Client: What surface does this minibinder cover on its target, a bacterial NIPSNAP domain-containing protein?

The target is: MYISRLTFHTLPGRTHEVEEKLITLLHWVEKAGGGRARVMRTHFGSLGAPDLIFEQEVEDPGTLETQIKKVTENRDFQQWAKEVSALLEQSSKRELYQITSPQSRVISLGEAA

The 89-residue starting binder is: GEFSLTEFLGIDLDRASDAERLLFIYAYNFYDIVKLFRPGASEEEYREIAAGGEAELERSLRRAGVSPEERERQLARYREAVEALLASR

Predicted structure:
Amino acid sequence: MYISRLTFHTLPGRTHEVEEKLITLLHWVEKAGGGRARVMRTHFGSLGAPDLIFEQEVEDPGTLETQIKKVTENRDFQQWAKEVSALLEQSSKRELYQITSPQSRVISLGEAA
Amino acid sequence: GEFSLTEFLGIDLDRASDAERLLFIYAYNFYDIVKLFRPGASEEEYREIAAGGEAELERSLRRAGVSPEERERQLARYREAVEALLASR
Repeated sequence: MYISRLTFHTLPGRTHEVEEKLITLLHWVEKAGGGRARVMRTHFGSLGAPDLIFEQEVEDPGTLETQIKKVTENRDFQQWAKEVSALLEQSSKRELYQITSPQSRVISLGEAA
Repeated sequence: GEFSLTEFLGIDLDRASDAERLLFIYAYNFYDIVKLFRPGASEEEYREIAAGGEAELERSLRRAGVSPEERERQLARYREAVEALLASR
């Protein structure tokens, strides 16, 4: 299980426009069978932090590639890609994170000695 | 049928070396450029972007302490993935 994270550095004053376009991407990813995705705006970040993040859970990168293919089949995709690219200060980048959270255990208080 | 980057690379991420993991994410980011973010770019533009990505991959492999021979091997795989992806357009 992985987290896929796309990072976006927007042109000054254009973050809300890119955010709206990421809502479209969110709908396309969900239609393509993606896990629950989310759009996040950086509230306070260090120097160089992205302005927006698009994040989703995926089973593996192959499943993600299949979802990307389905997203690119949407009628408005070509215009969407052109418009987003024009609003970014730099190309978006993808990071993949493997989830390594420890397994939680609940011990019943009703156990007798 | 359709080109698949993940099938082309054939990397099991659970068993991959640090060098293979670096190759994987740089190739995947180039895939994103071609498929998601710049789908109408010219071949010349893609090759310029790919060359920049290759330089970044080489630097990352060096920082990770990857041997010269293994760096050369992974850079060759990156270039092969770029060619295969561009041919599949």

Consultant: It covers a patch of helices and strands, plus an adjoining loop. All structures and binding effects here are computed predictions, not measurements. Each mutant carries one swap in the parent, meaning the best binder so far.

Client: Is Glu56 to Ile expected to enhance or reduce affinity?

Consultant: It is expected to reduce it greatly. Glu56, in the binder's third helix, forms a salt bridge with target Lys93. Uncharged Ile finds no lasting partner, and the binder's second helix loses some packing against target Leu96 and Arg94.

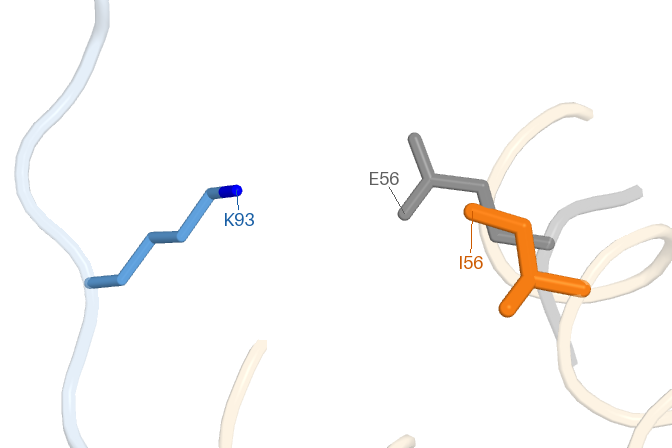
Glu56 to Ile, with the old side chain gray, the new one orange and target Lys93 blue. Each close-up shows one of several predicted models, with close polar atoms joined by dashes; only those that persist from model to model count as bonds in the text.

Client: Would the Tyr28 to Asn mutant outcompete the parent?

Consultant: No, it is predicted to lose badly. Tyr28, in the second helix, lies against target Leu64 and Arg94 and hydrogen-bonds to the backbone of Pro61 and Glu65. The mutant cannot be placed reliably, perhaps because Asn is too small and polar to replace the ring.

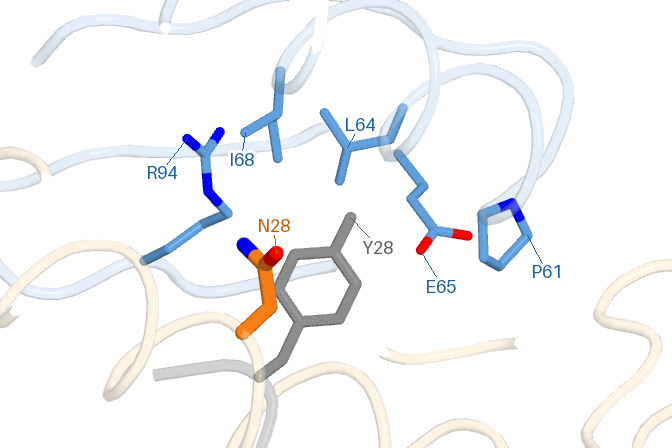
Tyr28 to Asn, with target Pro61, Leu64, Glu65, Ile68 and Arg94.

Client: Is Ile33 to Val better, worse or the same for binding?

Consultant: About the same, as modelled, so the parent stays. Ile33, in the second helix, only grazes target Ser91, so the shorter Val probably gives up little by making no stable contact.

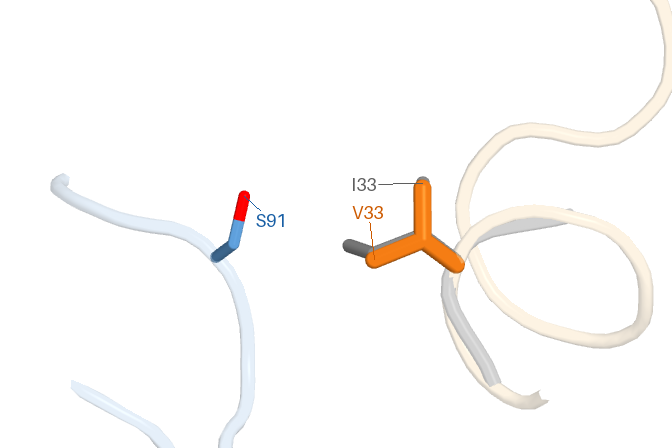
Ile33 to Val, with target Ser91.

Client: Does Leu5 to Lys hold the target more firmly?

Consultant: No, much less firmly, by prediction. Leu5, in the first helix, hydrogen-bonds through its backbone to target Glu65. With Lys, the binder's placement becomes uncertain. Lys has the same backbone, so that bond alone doesn't explain the loss.

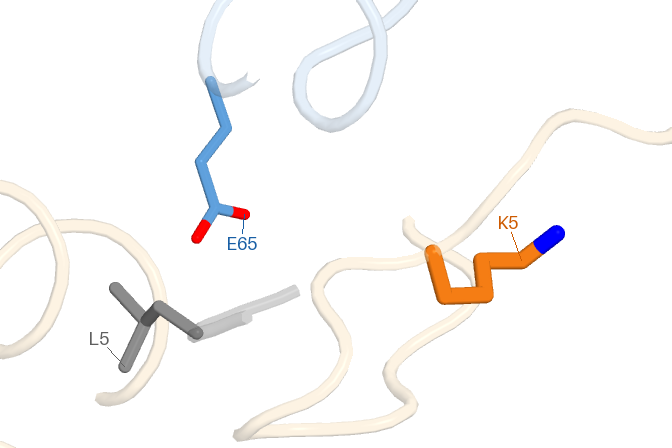
Leu5 to Lys, overlaid on the parent's pose, with target Glu65.

Client: Is binding gained or reduced with Asp32 to Trp?

Consultant: Predicted binding is sharply reduced. Asp32, in the second helix, forms a salt bridge with target Arg94, whereas the mutant has no dependable bound arrangement. Lost charge and added bulk could both contribute.

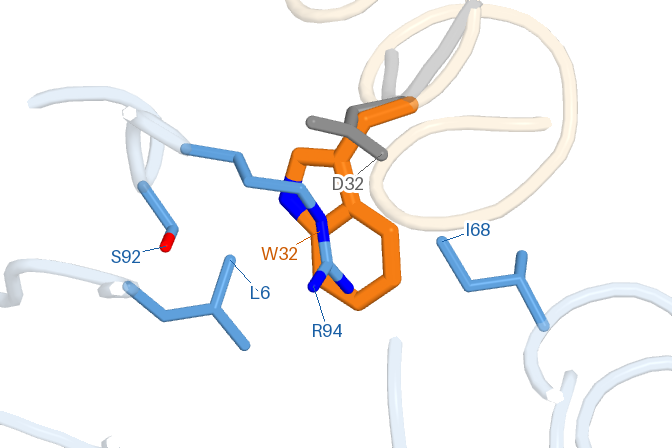
Asp32 to Trp, with target Leu6, Ile68, Ser92 and Arg94.

Client: True or false: Phe37 to Ala binds less well than the parent.

Consultant: True, far less well in the prediction. Phe37, in the second helix, rests against target Leu6, Phe8 and Ser92. Ala only brushes target Ser91 and Ser92, probably leaving the hydrophobic pair uncovered. Packing on target Tyr2 and Leu96 also disappears.

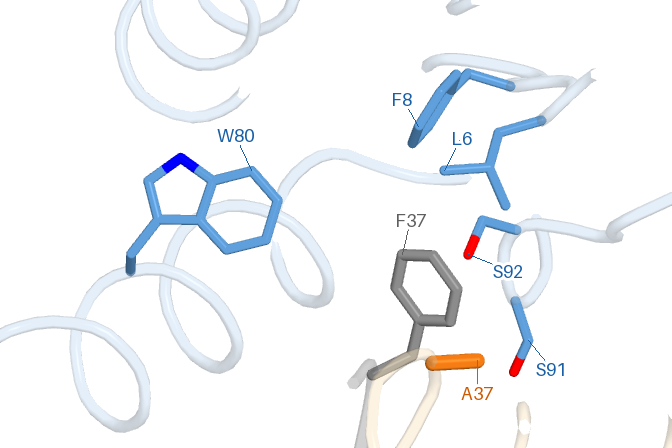
Phe37 to Ala, with target Leu6, Phe8, Trp80, Ser91 and Ser92.

Client: Should Leu36 to Arg enhance or reduce affinity?

Consultant: A large reduction is expected. Leu36, in the second helix, meets target Phe77, and the mutant has no convincing docked position. A charged group probably suits this greasy spot poorly.

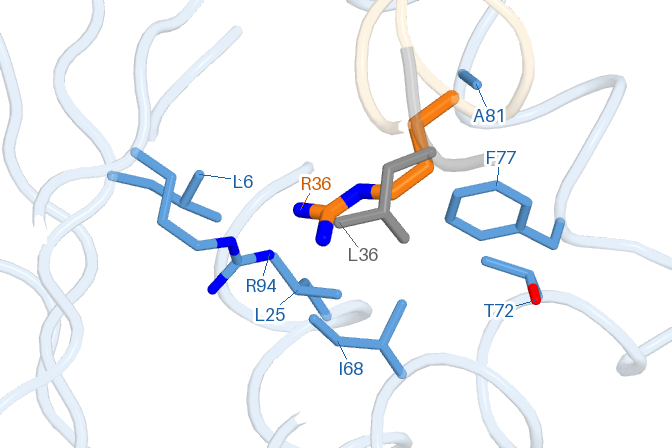
Leu36 to Arg, with target Leu6, Leu25, Ile68, Phe77 and Arg94.

Client: Would Phe37 to Trp outcompete the parent?

Consultant: Plausibly not; they are predicted to be evenly matched, so Phe stays. Trp keeps the old partners, adds target Trp80 and Ser91, and makes a backbone hydrogen bond with target Ser85. Binder Ile25 gains target Glu95, while binder Pro39 loses target Phe77. Either aromatic ring seems sufficient.

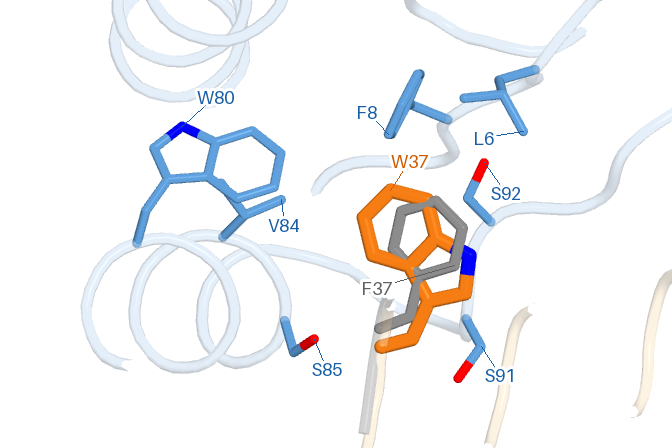
Phe37 to Trp, with target Leu6, Phe8, Trp80, Ser85, Ser91 and Ser92.

Client: Is Glu56 to Leu better, worse or the same?

Consultant: Far worse, as computed. Like Ile, Leu gives up the bridge to target Lys93 without replacing it, and the same packing on target Leu96 and Arg94 goes. The bridge may help seat the second helix.

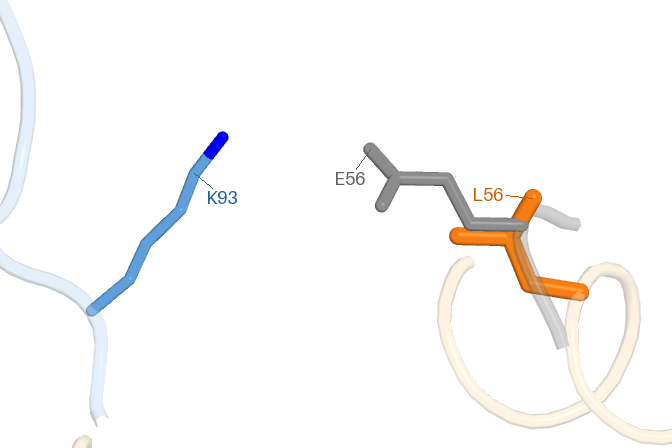
Glu56 to Leu, with target Lys93.

Client: Does Glu56 to Lys leave the target more firmly bound?

Consultant: No, less firmly in the model, though the drop is smaller than with Ile or Leu. The bridge to target Lys93 and packing on Leu96 vanish again. All three swaps point to the missing negative charge; the contacts don't explain why Lys costs less.

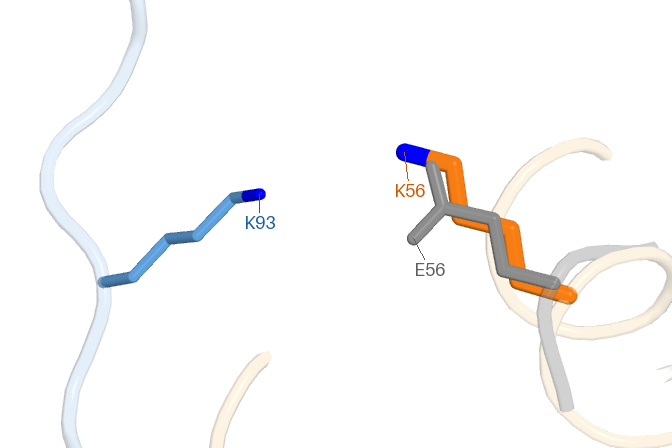
Glu56 to Lys, with target Lys93.

Client: Is binding gained or reduced with Leu5 to Asn?

Consultant: Greatly reduced, by prediction. The backbone bond to target Glu65 survives, while binder Phe24 loses target Leu96 and binder Arg38 gains a hydrogen bond to target Ser91. Given the Lys result, a hydrophobic side chain may help position the first helix.

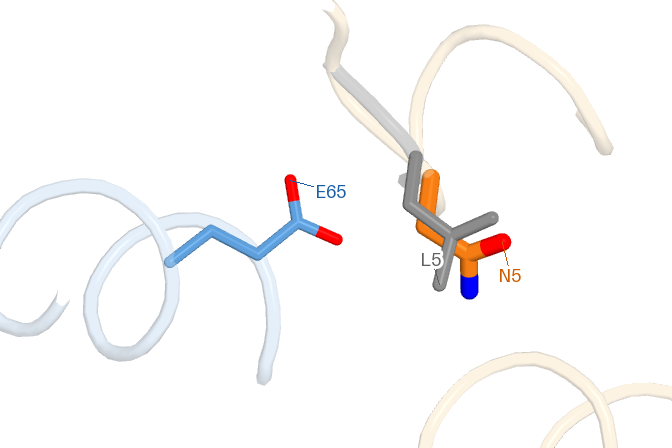
Leu5 to Asn, with target Glu65.

Client: True or false: Phe24 to Ile binds less well than the parent.

Consultant: True, with a large predicted loss. Phe24, in the second helix, spans target Pro61 and Leu96. The mutant's position is unresolved; shorter, branched Ile may be unable to fill the ring's space.

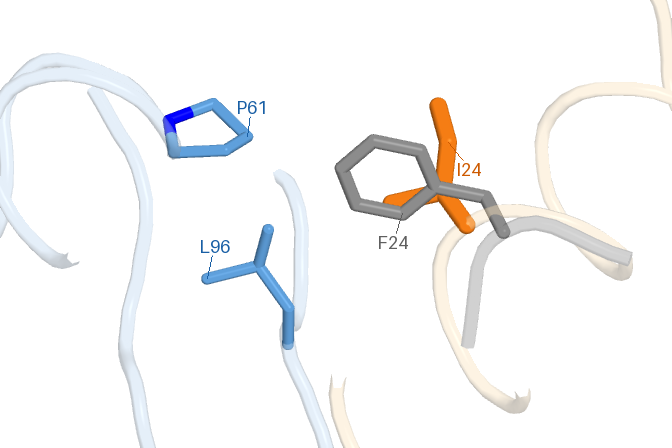
Phe24 to Ile, with target Pro61 and Leu96.

Client: Is Tyr28 to Phe expected to enhance or reduce affinity?

Consultant: It is expected to enhance it, and this mutant becomes the parent. Removing the hydroxyl ends the hydrogen bonds to the target backbone, but the ring keeps target Leu64 and Arg94 and adds packing against Glu65 and Ile68. Binder Thr6 and Ile25 gain packing on target Glu65 and Glu95, respectively. Together with Asn, this suggests the site prefers a nonpolar ring to hydrogen bonding.

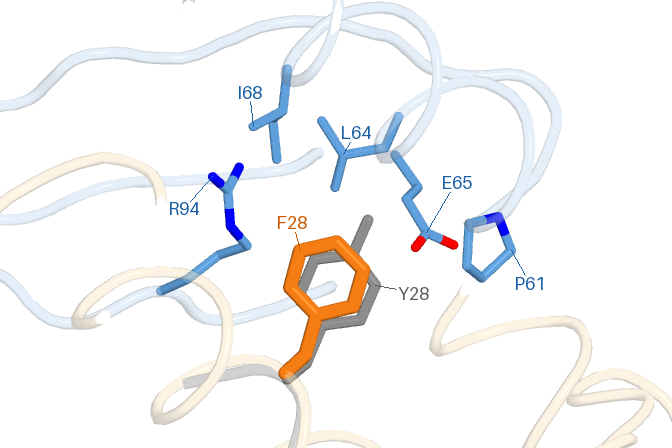
Tyr28 to Phe, with target Pro61, Leu64, Glu65, Ile68 and Arg94.

Client: Would Leu13 to Tyr outcompete this parent?

Consultant: Yes, it is predicted to, so the parent now carries Tyr13 and Phe28. Leu13, in a loop, touches target Tyr2 and Pro61; Tyr keeps only Pro61. Binder Asp14 also loses hydrogen bonds to target Tyr2 and Gln98, and binder Phe24 loses target Leu96. Aromatic rings often sit well against proline, but the contacts don't account for the gain.

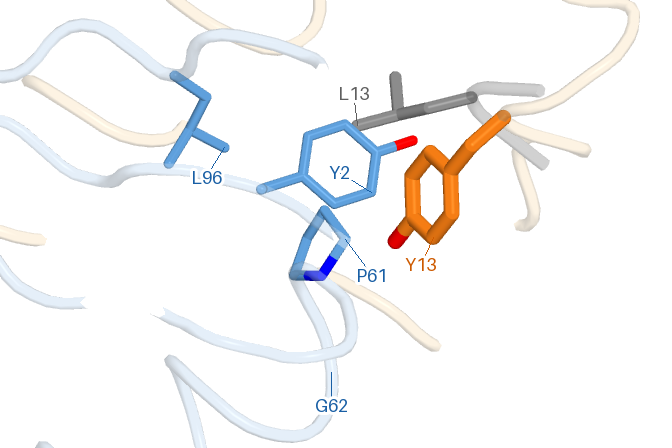
Leu13 to Tyr, with target Tyr2, Pro61, Gly62 and Leu96.

Client: Is Leu5 to Phe better, worse or the same?

Consultant: About the same in predicted binding, so Leu stays. The backbone bond to target Glu65 persists, and another large hydrophobic side chain appears to serve equally well.

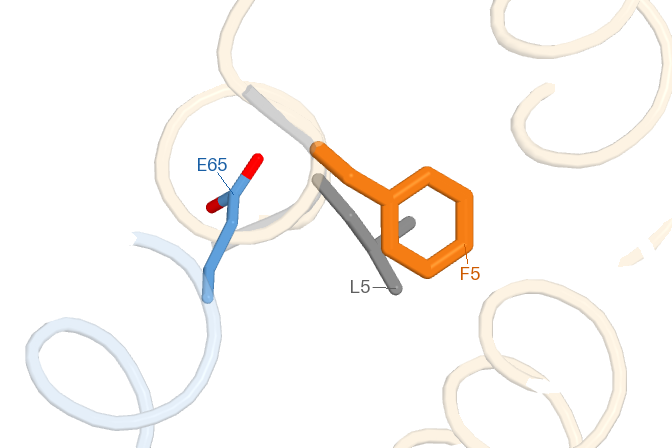
Leu5 to Phe, with target Glu65.

Client: Does Leu36 to Phe hold the target more firmly?

Consultant: No, far less firmly, as modelled. In this parent, Leu36 touches target Ile68 and Phe77. Phe keeps Phe77 and reaches target Leu6, Leu25 and Trp80, but loses Ile68. Since Arg also fares badly, the site may be sensitive to size and shape, however many neighbours a side chain reaches.

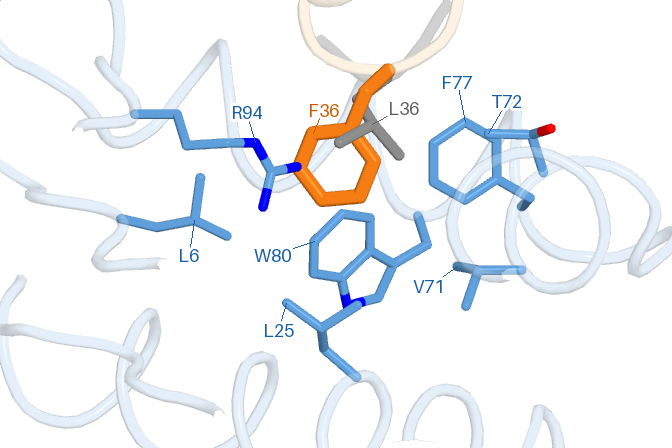
Leu36 to Phe, with target Leu6, Leu25, Phe77 and Trp80.

Client: Is binding gained or reduced with Phe37 to Pro?

Consultant: Computed binding is heavily reduced. Pro loses target Leu6, Phe8 and Ser92 and merely skims Gln78, while binder Pro39 loses target Phe77, Gln78 and Ala81. Besides removing the aromatic ring, proline probably distorts the helix.

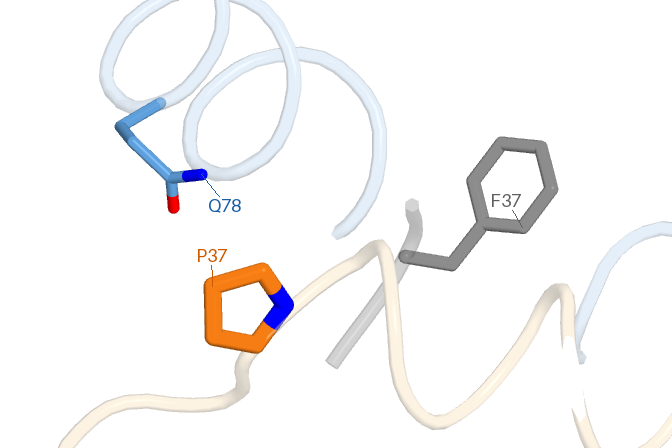
Phe37 to Pro, with target Gln78 and the parent overlaid on the mutant's pose.

Client: True or false: Leu5 to Asn, in the current parent, weakens binding.

Consultant: True, the predicted loss is again large. This time Asn loses the backbone bond to target Glu65 and only grazes Gly62. Binder Phe3, Ser4 and Thr6 lose contacts with target Lys69, Glu65 and Pro61, respectively. Binder Glu7 now meets target Glu65, bringing like charges together, which suggests the first helix has slipped.

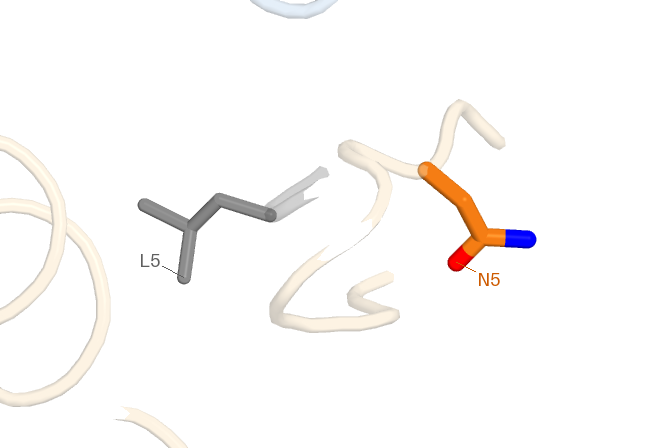
Leu5 to Asn, with the parent overlaid on the mutant's pose and no target residue near enough to show.

Client: Should Leu5 to Pro enhance or reduce affinity?

Consultant: It is expected to reduce it. Pro rests against target Glu65 but loses the hydrogen bond, consistent with its missing backbone NH. Binder Phe3 also loses its bond to target Lys69, though binder Ile25 gains target Leu96. Being nonpolar may make Pro less costly than Asn or Lys.

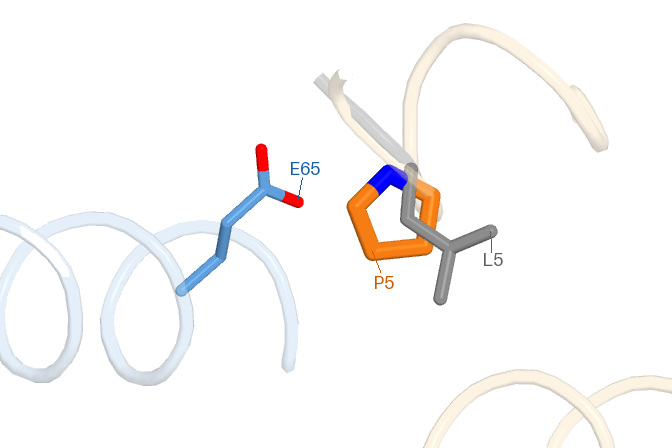
Leu5 to Pro, with target Glu65.

Client: Which design is best overall?

Consultant: The one combining Tyr28 to Phe and Leu13 to Tyr. It is predicted to bind far better than the start, with a confidently modelled interface.

Its sequence is: GEFSLTEFLGIDYDRASDAERLLFIYAFNFYDIVKLFRPGASEEEYREIAAGGEAELERSLRRAGVSPEERERQLARYREAVEALLASR

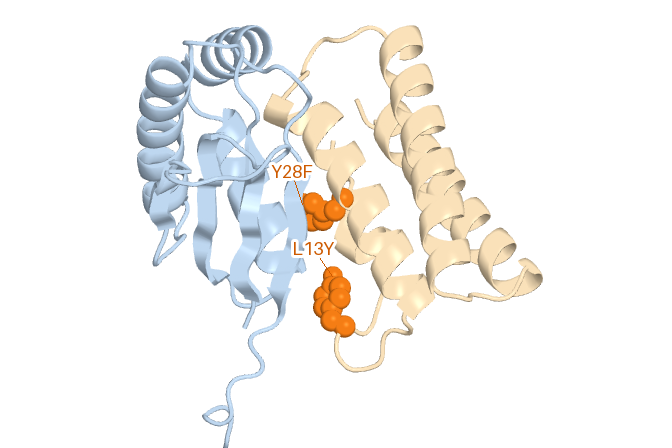
The final complex, with the target pale blue, the binder pale orange, and binder Tyr13 and Phe28 as orange spheres.

Client: What does this target want from a binder?

Consultant: The predictions favor a largely hydrophobic face on the second helix: Phe24 against target Pro61, Phe28 against target Leu64 and Ile68, Leu36 against target Ile68 and Phe77, and Phe or Trp at 37 over target Leu6 and Phe8. They favor acidic side chains at binder positions 32 and 56, which in the starting design pair with target Arg94 and Lys93, although only the Asp32 bridge appears in the final interface. They also favor Tyr at 13, and Leu or Phe at 5, where binder residues 4 to 6 hydrogen-bond to target Glu65.

On the binder, they argue against shrinking the rings at 24, 28 and 37, enlarging Leu36, removing either acid, making position 5 polar, or placing proline at 5 or 37.